Substitutions in an antibody Fv against a bacterial TNase-like domain-containing protein

Target, a bacterial TNase-like domain-containing protein: MIGAVIMCLVVAASDADTVRCADGRRVRLAGISALERDGSCNSRPYCPAMRHKQAQPIAARLTLGRTIAFRVVGKSYDRDVGENKALRCALVQSGAAVEWPRYMRRYRLRGCGR

Starting Fv, with heavy chain (HC) and light chain (LC) each numbered sequentially: VH: EVQLVESGGGLIQPGGSLRLSCAASGFDLEDYQMSWVRQAPGKGLEWVSVIAEFGIISYADSVKGRFTISRDNSKNTLYLQMSSLRAEDTAVYYCARLDFSPIAYWGQGTMVTVSS VL: DIQMTQSPFTLSASVGDRVTITCRASQSIYRFVNWYQQKPGKAPKLLIYATSYLDSGVPSRFSGSESGTDFTLTISSLQPEDFATYYCQQRAILRYTFGQGTKVEIK

The predicted pose of the binder on its target:
Amino acid sequence: MIGAVIMCLVVAASDADTVRCADGRRVRLAGISALERDGSCNSRPYCPAMRHKQAQPIAARLTLGRTIAFRVVGKSYDRDVGENKALRCALVQSGAAVEWPRYMRRYRLRGCGR
Amino acid sequence: EVQLVESGGGLIQPGGSLRLSCAASGFDLEDYQMSWVRQAPGKGLEWVSVIAEFGIISYADSVKGRFTISRDNSKNTLYLQMSSLRAEDTAVYYCARLDFSPIAYWGQGTMVTVSS
Amino acid sequence: DIQMTQSPFTLSASVGDRVTITCRASQSIYRFVNWYQQKPGKAPKLLIYATSYLDSGVPSRFSGSESGTDFTLTISSLQPEDFATYYCQQRAILRYTFGQGTKVEIK
């Protein structure tokens, strides 16, 4: 449901831009892109240099076992697209993900600078 | 750099009220889960309350109904309004930023003493 | 509230000893317990997150494990800087309940 705030107890970080909640829900992080396991990037030219092997553990450290609030801003296949600025910016600052300008604009997200 | 500075502690009689403040710098409070944690003299850490993203709030049972957590985003300041204070509320009160790391940033604490 | 019960409350040990601290949750919780170290006059320092993952810069002599509602912090060979109080903390719901603490003292 777009506009709703959901509470996600994160039980898995499948990659640096997607988490799974204890209730079975999958949340794709709004406005960012991380490399796939095979190194592919669907957000060209906005692709991080950090490979999945390095990025996924960073995302796990940031999210695993936490209850995180997300505002649902969209849906991507079987995932809710969820916004949380602190988490998005932590991942961008670590190099695990990059901001994807089209979706930053689409979801009206504030960038990580001040 | 991230900094958290608590203030407003002091000596108060049972049944009294006190407001604690936590001035934050280096980040916007509204983007993070912010918590109060207390530690009575010679005792362990006790979580008190959290205010999360989007204004979601939770309290420990020991303080529910007596304490109110809030924030003023324009002043980047976290508050704990304490009322109906009891001797067992005597503690150092810490402000903590709950980053997407476990509790990563703590203030130095402010002492609250509840005594007749 | 979920209670986290630590044992022992105080532990006397010598440098080089293997130290084990246990934390039991009062209810079945999802598998996420953090461990913190606190020295007198200092704020707590994170050691282990999500039950078994070491935080950055934490020596490998620290480890965490679980069995059901029992969570264990182990120090494989105690060092002089490890004399401190250790706390477990649960984060499975939007509550951050700490255990009572375990003070590790020099024997």

All structures and outcomes described here are computed predictions, and none has been verified by experiment.

(1) The substitution R to H at LC position 91 is expected to enhance affinity over the starting Fv. The arginine lies against target R66, bringing like charges together, whereas the histidine contacts target L9 and hydrogen bonds to T67. HC F100 also gains a main-chain hydrogen bond with target T67, although its contact with L62 is lost. Relief of charge repulsion and better hydrogen bonding probably both contribute. This mutant becomes the parent sequence.

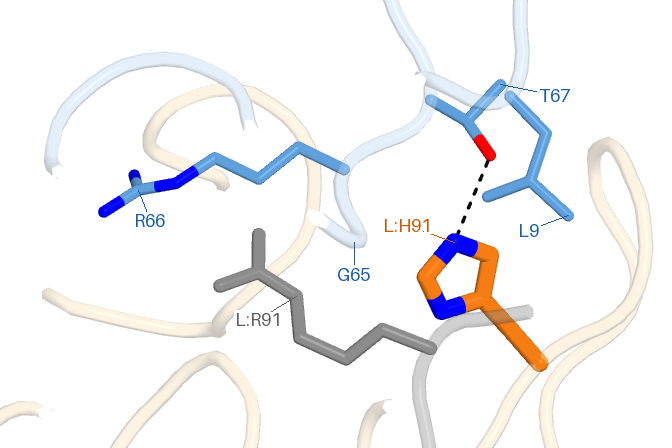
R to H at LC position 91, with the old side chain gray, the new one orange, and target L9, G65, R66 and T67 blue. These views use one predicted model apiece and draw its polar contacts as dashes; the text counts only contacts that most of the models share.

(2) With E to F at HC position 53, S to H at HC position 101 and Y to I at LC position 30, predicted affinity falls sharply. In the parent sequence, HC E53 hydrogen bonds to target N84, HC S101 meets target R66, and LC Y30 meets target V11. The mutant cannot be placed reliably on the target. Phenylalanine cannot supply the glutamate's hydrogen bond, which is one possible cause.

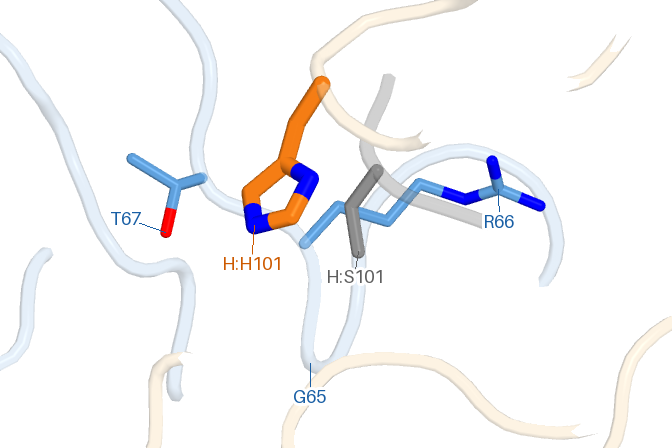
S to H at HC position 101, beside target G65, R66 and T67.

(3) A mutant combining S to G at HC position 101 with R to I at position 31, V to L at position 33 and A to I at position 92 of the LC comes out ahead in the prediction. Previously unengaged positions now offer nonpolar contact: LC I31 reaches target L64 and G65, and LC I92 reaches target L9. HC G101 gives up the serine's contact with target R66, and LC L33 makes no lasting contact. The added hydrophobic burial plausibly explains the gain, and all four substitutions are kept.

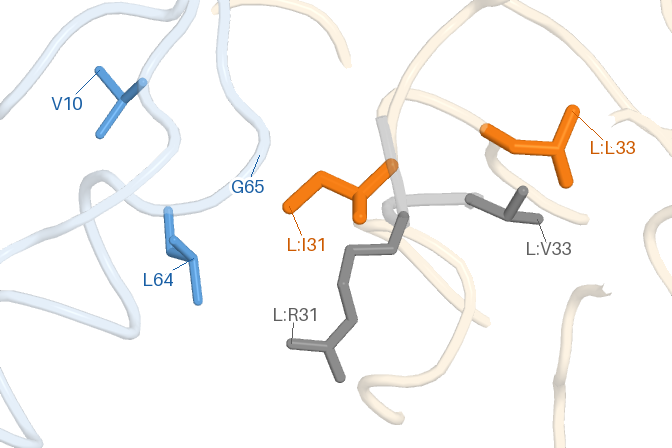
R to I at LC position 31 and V to L at LC position 33, with target V10, L64 and G65.

(4) Substituting F to A at HC position 100, F to Y at LC position 32 and Y to W at LC position 49 makes the Fv much less likely to bind, by the model. HC F100 normally sits among target R66, I68, N84, A86 and L87. LC F32 covers target L9, V10 and G65, and LC Y49 meets target R66. No dependable complex emerges, perhaps because alanine leaves the phenylalanine's site largely empty, although the larger LC rings may also interfere.

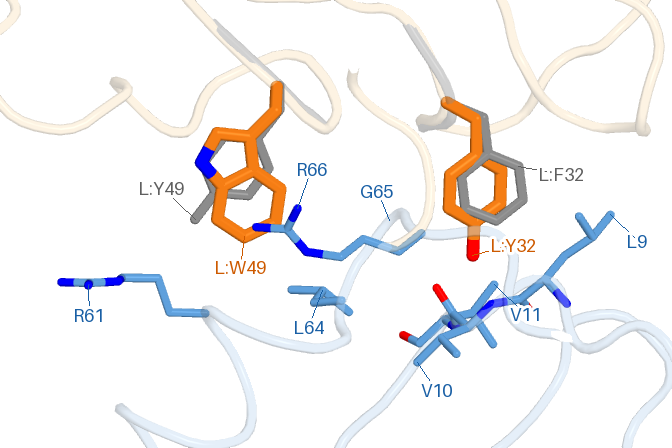
F to Y at LC position 32 and Y to W at LC position 49, overlaid on the parent pose near target L9, V10, G65 and R66.

(5) This mutant carries D to S at HC position 31, E to Y at HC position 53, F to M at LC position 32 and L to P at LC position 94. It is expected to be a far weaker binder, and its placement is uncertain. The replaced HC residues supply a salt bridge to target K85 and a hydrogen bond to N84, while the LC residues cover target M7, L9 and V10. Both polar and nonpolar losses may matter.

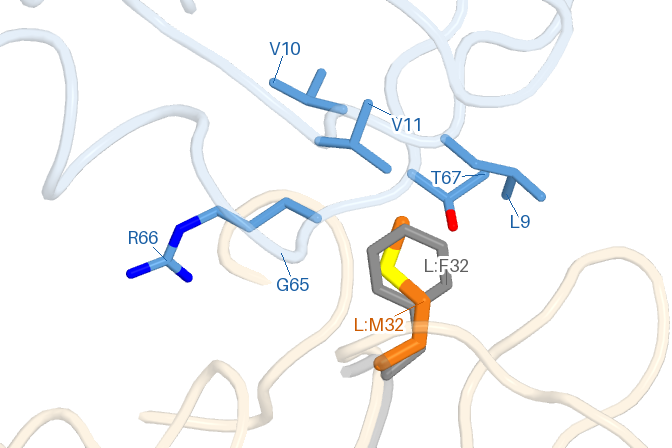
F to M at LC position 32, with target L9, V10, V11 and G65.

(6) Four HC substitutions, D to E at position 31, F to D at position 54, I to V at position 56 and P to F at position 102, are together expected to reduce affinity greatly. The model finds no reliable binding arrangement. In the parent sequence, HC I56 and P102 only graze the target, but HC F54 rests on target V5, A69, F70 and R71. Placing a carboxylate on that largely nonpolar patch is a likely liability.

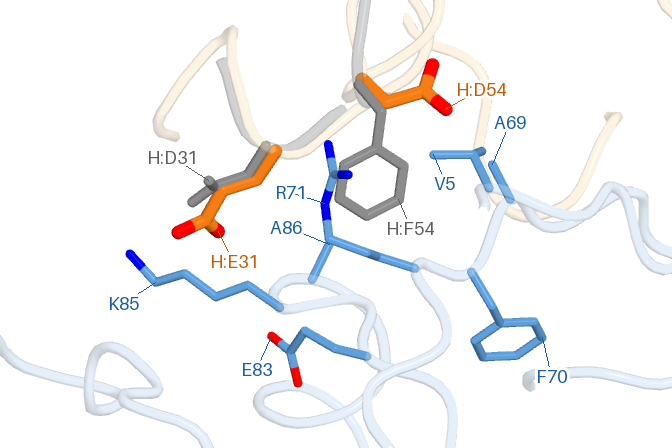
F to D at HC position 54 and D to E at HC position 31, overlaid on the parent pose near target V5, A69, F70, R71 and K85.

(7) With I to V at position 56, P to L at position 102 and I to F at position 103, all in the HC, predicted affinity rises. Marginal contacts become firmer, as HC V56 settles against target V5 and HC L102 against target R66. HC F103 has no persistent target contact, while LC Y30 and F32 pick up target V11. Closer packing seems to outweigh a lost hydrogen bond from the HC D99 backbone to target R66. All three substitutions enter the parent sequence.

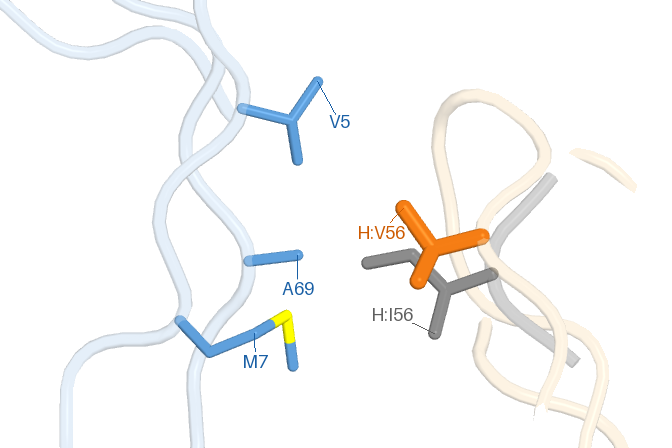
I to V at HC position 56, near target V5, M7 and A69.

(8) The combination of L to F at HC position 102, Y to F at LC position 30 and I to V at LC position 31 comes out far behind in the prediction. HC F102 still meets target R66. However, LC F30 loses target V11, LC V31 loses target L64 and G65, and LC Y53 also parts from L64. Even conservative substitutions appear able to loosen the LC's hold on this nonpolar surface.

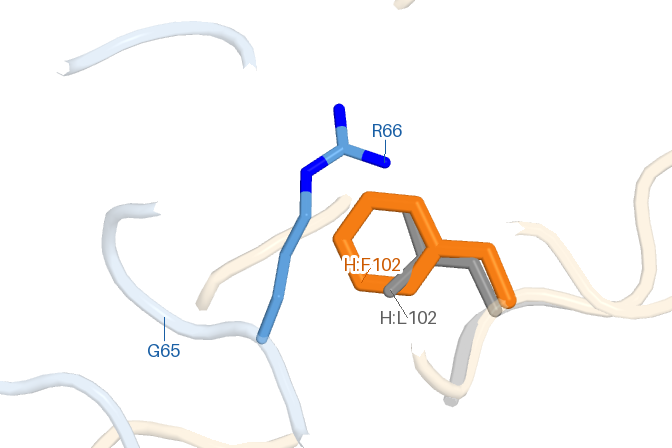
L to F at HC position 102, beside target G65 and R66.

(9) A mutant with Y to E at HC position 32, Y to F at LC position 49 and I to F at LC position 93 is much less likely to bind, by the model. HC E32 keeps little of the tyrosine's contact with target A86, and LC Y30 loses target V11. Yet LC F49 adds contact with target R61, and HC D99 forms a salt bridge with target R66. These mixed changes do not readily explain so large a drop.

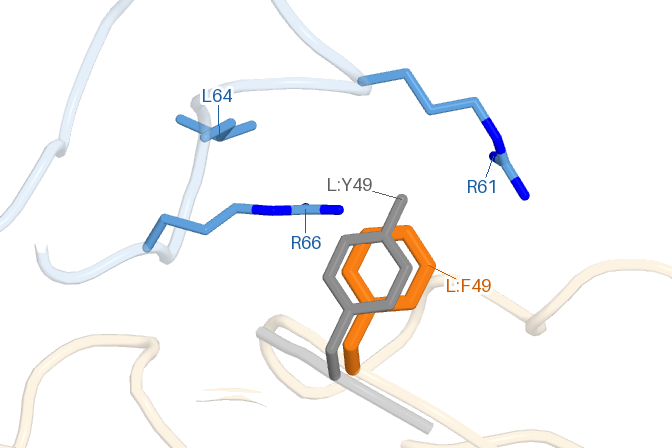
Y to F at LC position 49, with target R61, L64 and R66.

(10) Together, D to E at HC position 31, Y to L at HC position 32 and Y to I at LC position 49 are expected to reduce affinity. The new HC residues preserve the salt bridge to target K85 and the contact with A86. LC I49, however, only brushes target R66. An aromatic face stacks well against arginine, so losing the ring may account for the decline.

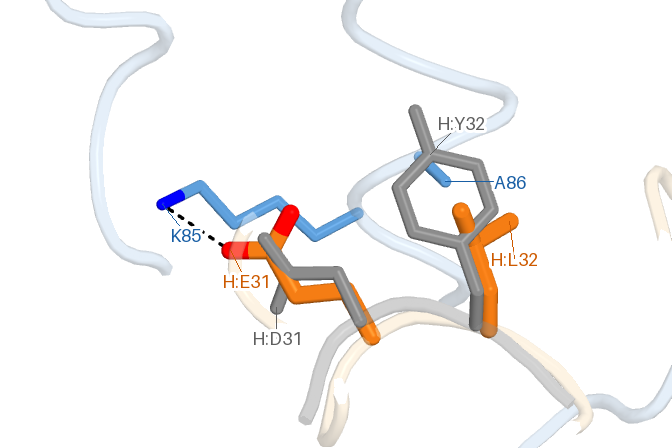
D to E at HC position 31 and Y to L at HC position 32, with target K85 and A86.

(11) When the LC takes Y to R at position 30, I to Y at position 31 and H to D at position 91, predicted affinity falls steeply. LC D91 lacks the histidine's hydrogen bonds to target T67 and the G65 backbone. LC R30 leaves target V11, and LC Y31 only skims target L64. A new salt bridge between HC D31 and target R110 apparently cannot compensate.

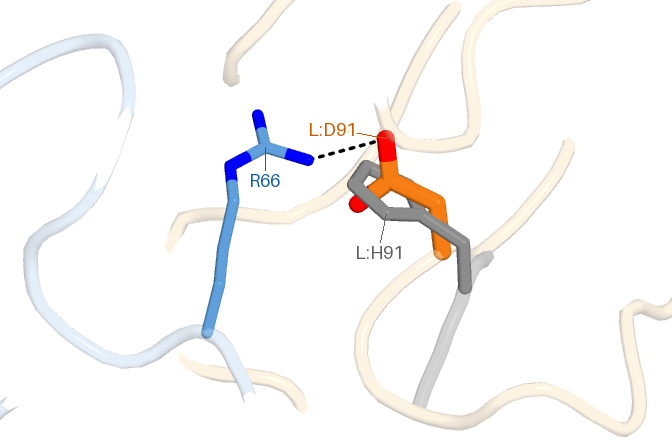
H to D at LC position 91 near target R66, with the parent Fv overlaid on the mutant's pose.

(12) On its own, Y to R at LC position 30 leaves predicted affinity about the same, and the parent sequence is retained. The tyrosine's packing against target V11 gives way to glancing contact with V11 and A22. That packing therefore seems dispensable, which points to LC position 31, position 91 or the combination as the problem in mutant 11.

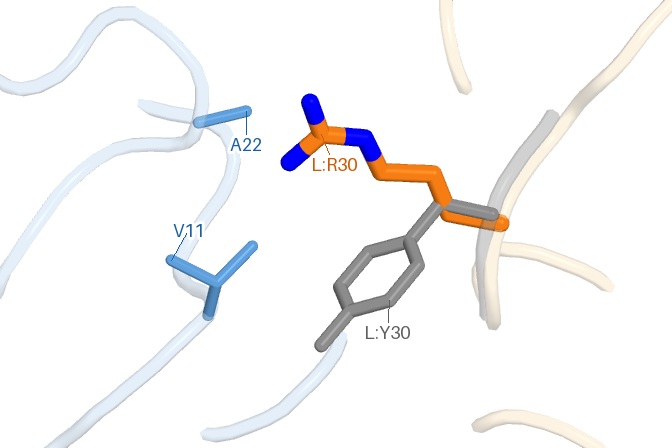
Y to R at LC position 30, near target V11 and A22.

(13) The mutant bearing D to F at HC position 31, D to P at HC position 99 and Y to N at LC position 49 is expected to be a much weaker binder. HC F31 touches target K85 without a salt bridge, and LC N49 scarcely reaches target R66. The backbones of HC F100 and LC H91 also lose their hydrogen bonds to target T67. Proline may distort the loop next to HC F100, though its effect is not isolated.

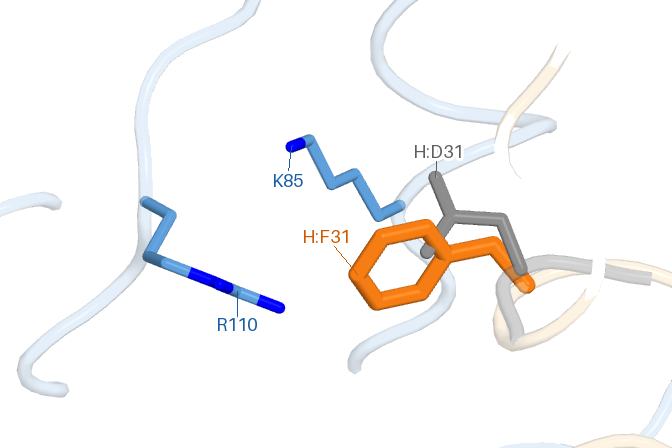
D to F at HC position 31, with target K85 and R110.

(14) The single substitution F to S at HC position 54 is expected to reduce affinity severely. The phenylalanine spans target V5, A69, F70, R71 and E83, and with serine the model yields no trustworthy complex. A small polar side chain presumably cannot cover this strand surface. Loss of the same ring could be enough to explain mutant 6.

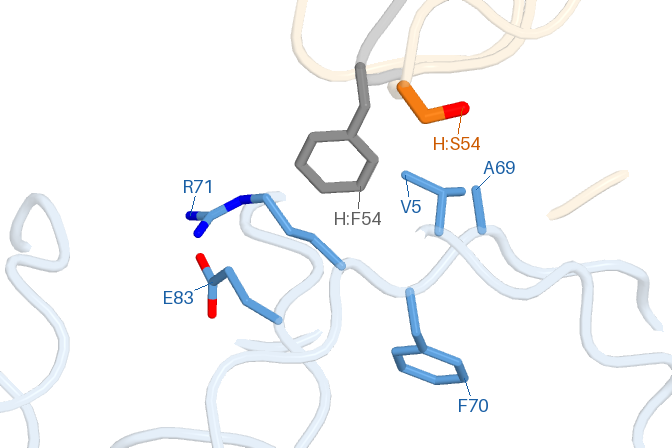
F to S at HC position 54, with target V5, A69, F70, R71 and E83.

(15) With D to Y at HC position 31, H to N at LC position 91 and Y to F at LC position 96, the Fv is expected to be a stronger binder. HC Y31 stays against target K85 and trades the salt bridge for a hydrogen bond to R110, which the phenylalanine of mutant 13 cannot offer. LC N91 preserves the hydrogen bonds to target G65 and T67, probably because its amide, unlike aspartate, can act as a donor. LC F96 makes no stable target contact, while HC D99 gains a salt bridge to target R66. All three substitutions are carried forward.

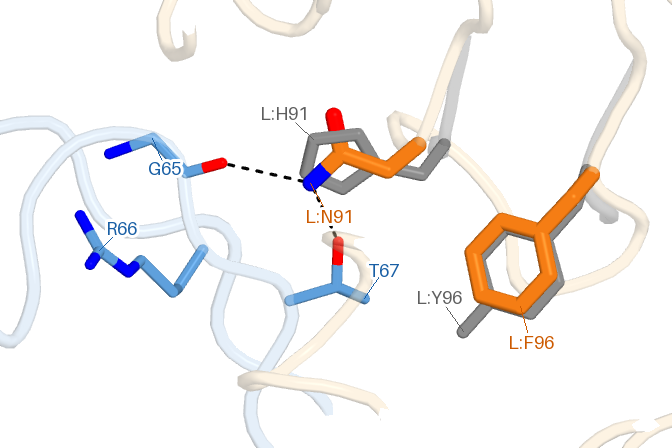
H to N at LC position 91 and Y to F at LC position 96, with target G65, R66 and T67.

(16) Combining F to S at HC position 100, L to Q at HC position 102, I to V at LC position 31 and F to L at LC position 32 puts the mutant far behind in the prediction, with no well-defined pose. The replaced HC residues cover target R66, I68 and the region around A86, and the LC residues cover target L9 to V11, L64 and G65. Smaller or more polar side chains probably erode packing across both chains.

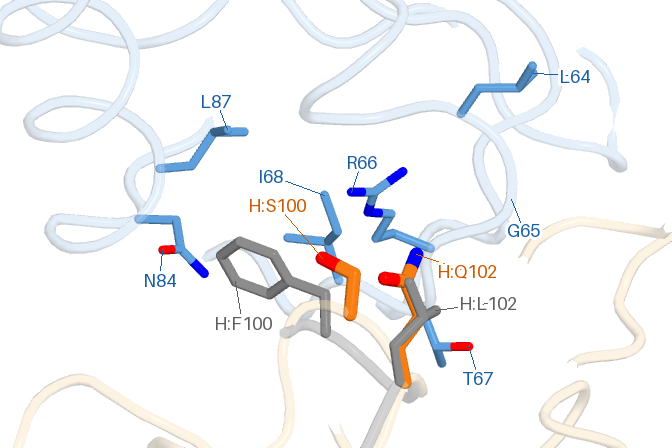
F to S at HC position 100 and L to Q at HC position 102, overlaid on the parent pose near target R66, T67, I68, N84 and L87.

(17) After F to L at HC position 100, A to S at LC position 50 and Y to K at LC position 53, binding is far less likely, by the model. LC A50 and Y53 both lie against target L64, which may suit polar replacements poorly. Leucine is hydrophobic but may not fill the site of HC F100. Without a credible structure for the mutant, these explanations remain tentative.

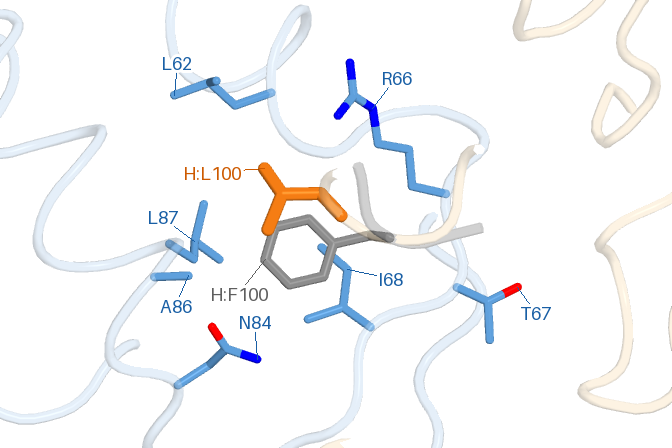
F to L at HC position 100, with target R66, I68, N84, A86 and L87.

The best design overall is mutant 15, which is predicted to bind far more strongly than the starting Fv: VH: EVQLVESGGGLIQPGGSLRLSCAASGFDLEYYQMSWVRQAPGKGLEWVSVIAEFGVISYADSVKGRFTISRDNSKNTLYLQMSSLRAEDTAVYYCARLDFGLFAYWGQGTMVTVSS VL: DIQMTQSPFTLSASVGDRVTITCRASQSIYIFLNWYQQKPGKAPKLLIYATSYLDSGVPSRFSGSESGTDFTLTISSLQPEDFATYYCQQNIILRFTFGQGTKVEIK

It differs from the start in carrying HC Y31, V56, G101, L102 and F103, and LC I31, L33, N91, I92 and F96.

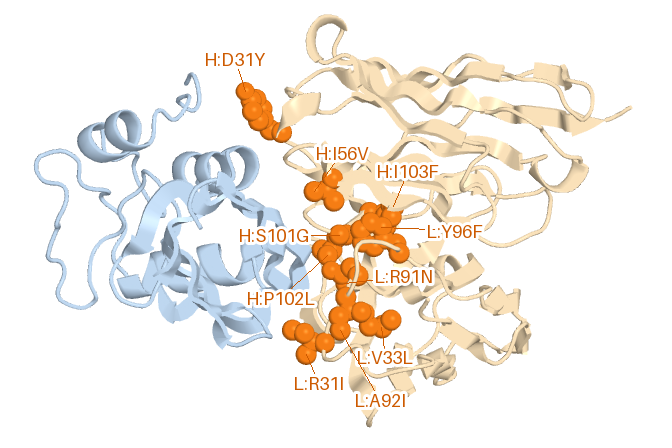
The final complex, with the target pale blue, the Fv pale orange and the side chains that differ from the start as orange spheres.

Against this target, the predictions favor aromatic anchors surrounded by nonpolar packing. HC F54, on target V5 and A69 to R71, has the most direct support. HC F100, among target I68, A86 and L87, and LC F32, on target L9 to V11, also appear important, although they are replaced only alongside other residues. Isoleucines at LC positions 31 and 92 suit target L64 and L9, while leucine at HC position 102 and tyrosine at LC position 49 flank target R66.

For polar contacts, the predictions favor a neutral hydrogen-bond donor, histidine or asparagine, at LC position 91 facing target G65 and T67, together with main-chain pairing between HC F100 and target T67. The preferred design also sets HC D99 against target R66, HC E53 against target N84, and a hydrogen-bonding tyrosine at HC position 31 near target K85 and R110. LC position 30 tolerates arginine. The model disfavors a small polar residue at HC position 54 and arginine at LC position 91. On the weaker evidence of combined substitutions, it also disfavors aspartate at LC position 91, proline at HC position 99, loss of the ring at HC position 100, and reduced nonpolar cover over target L64.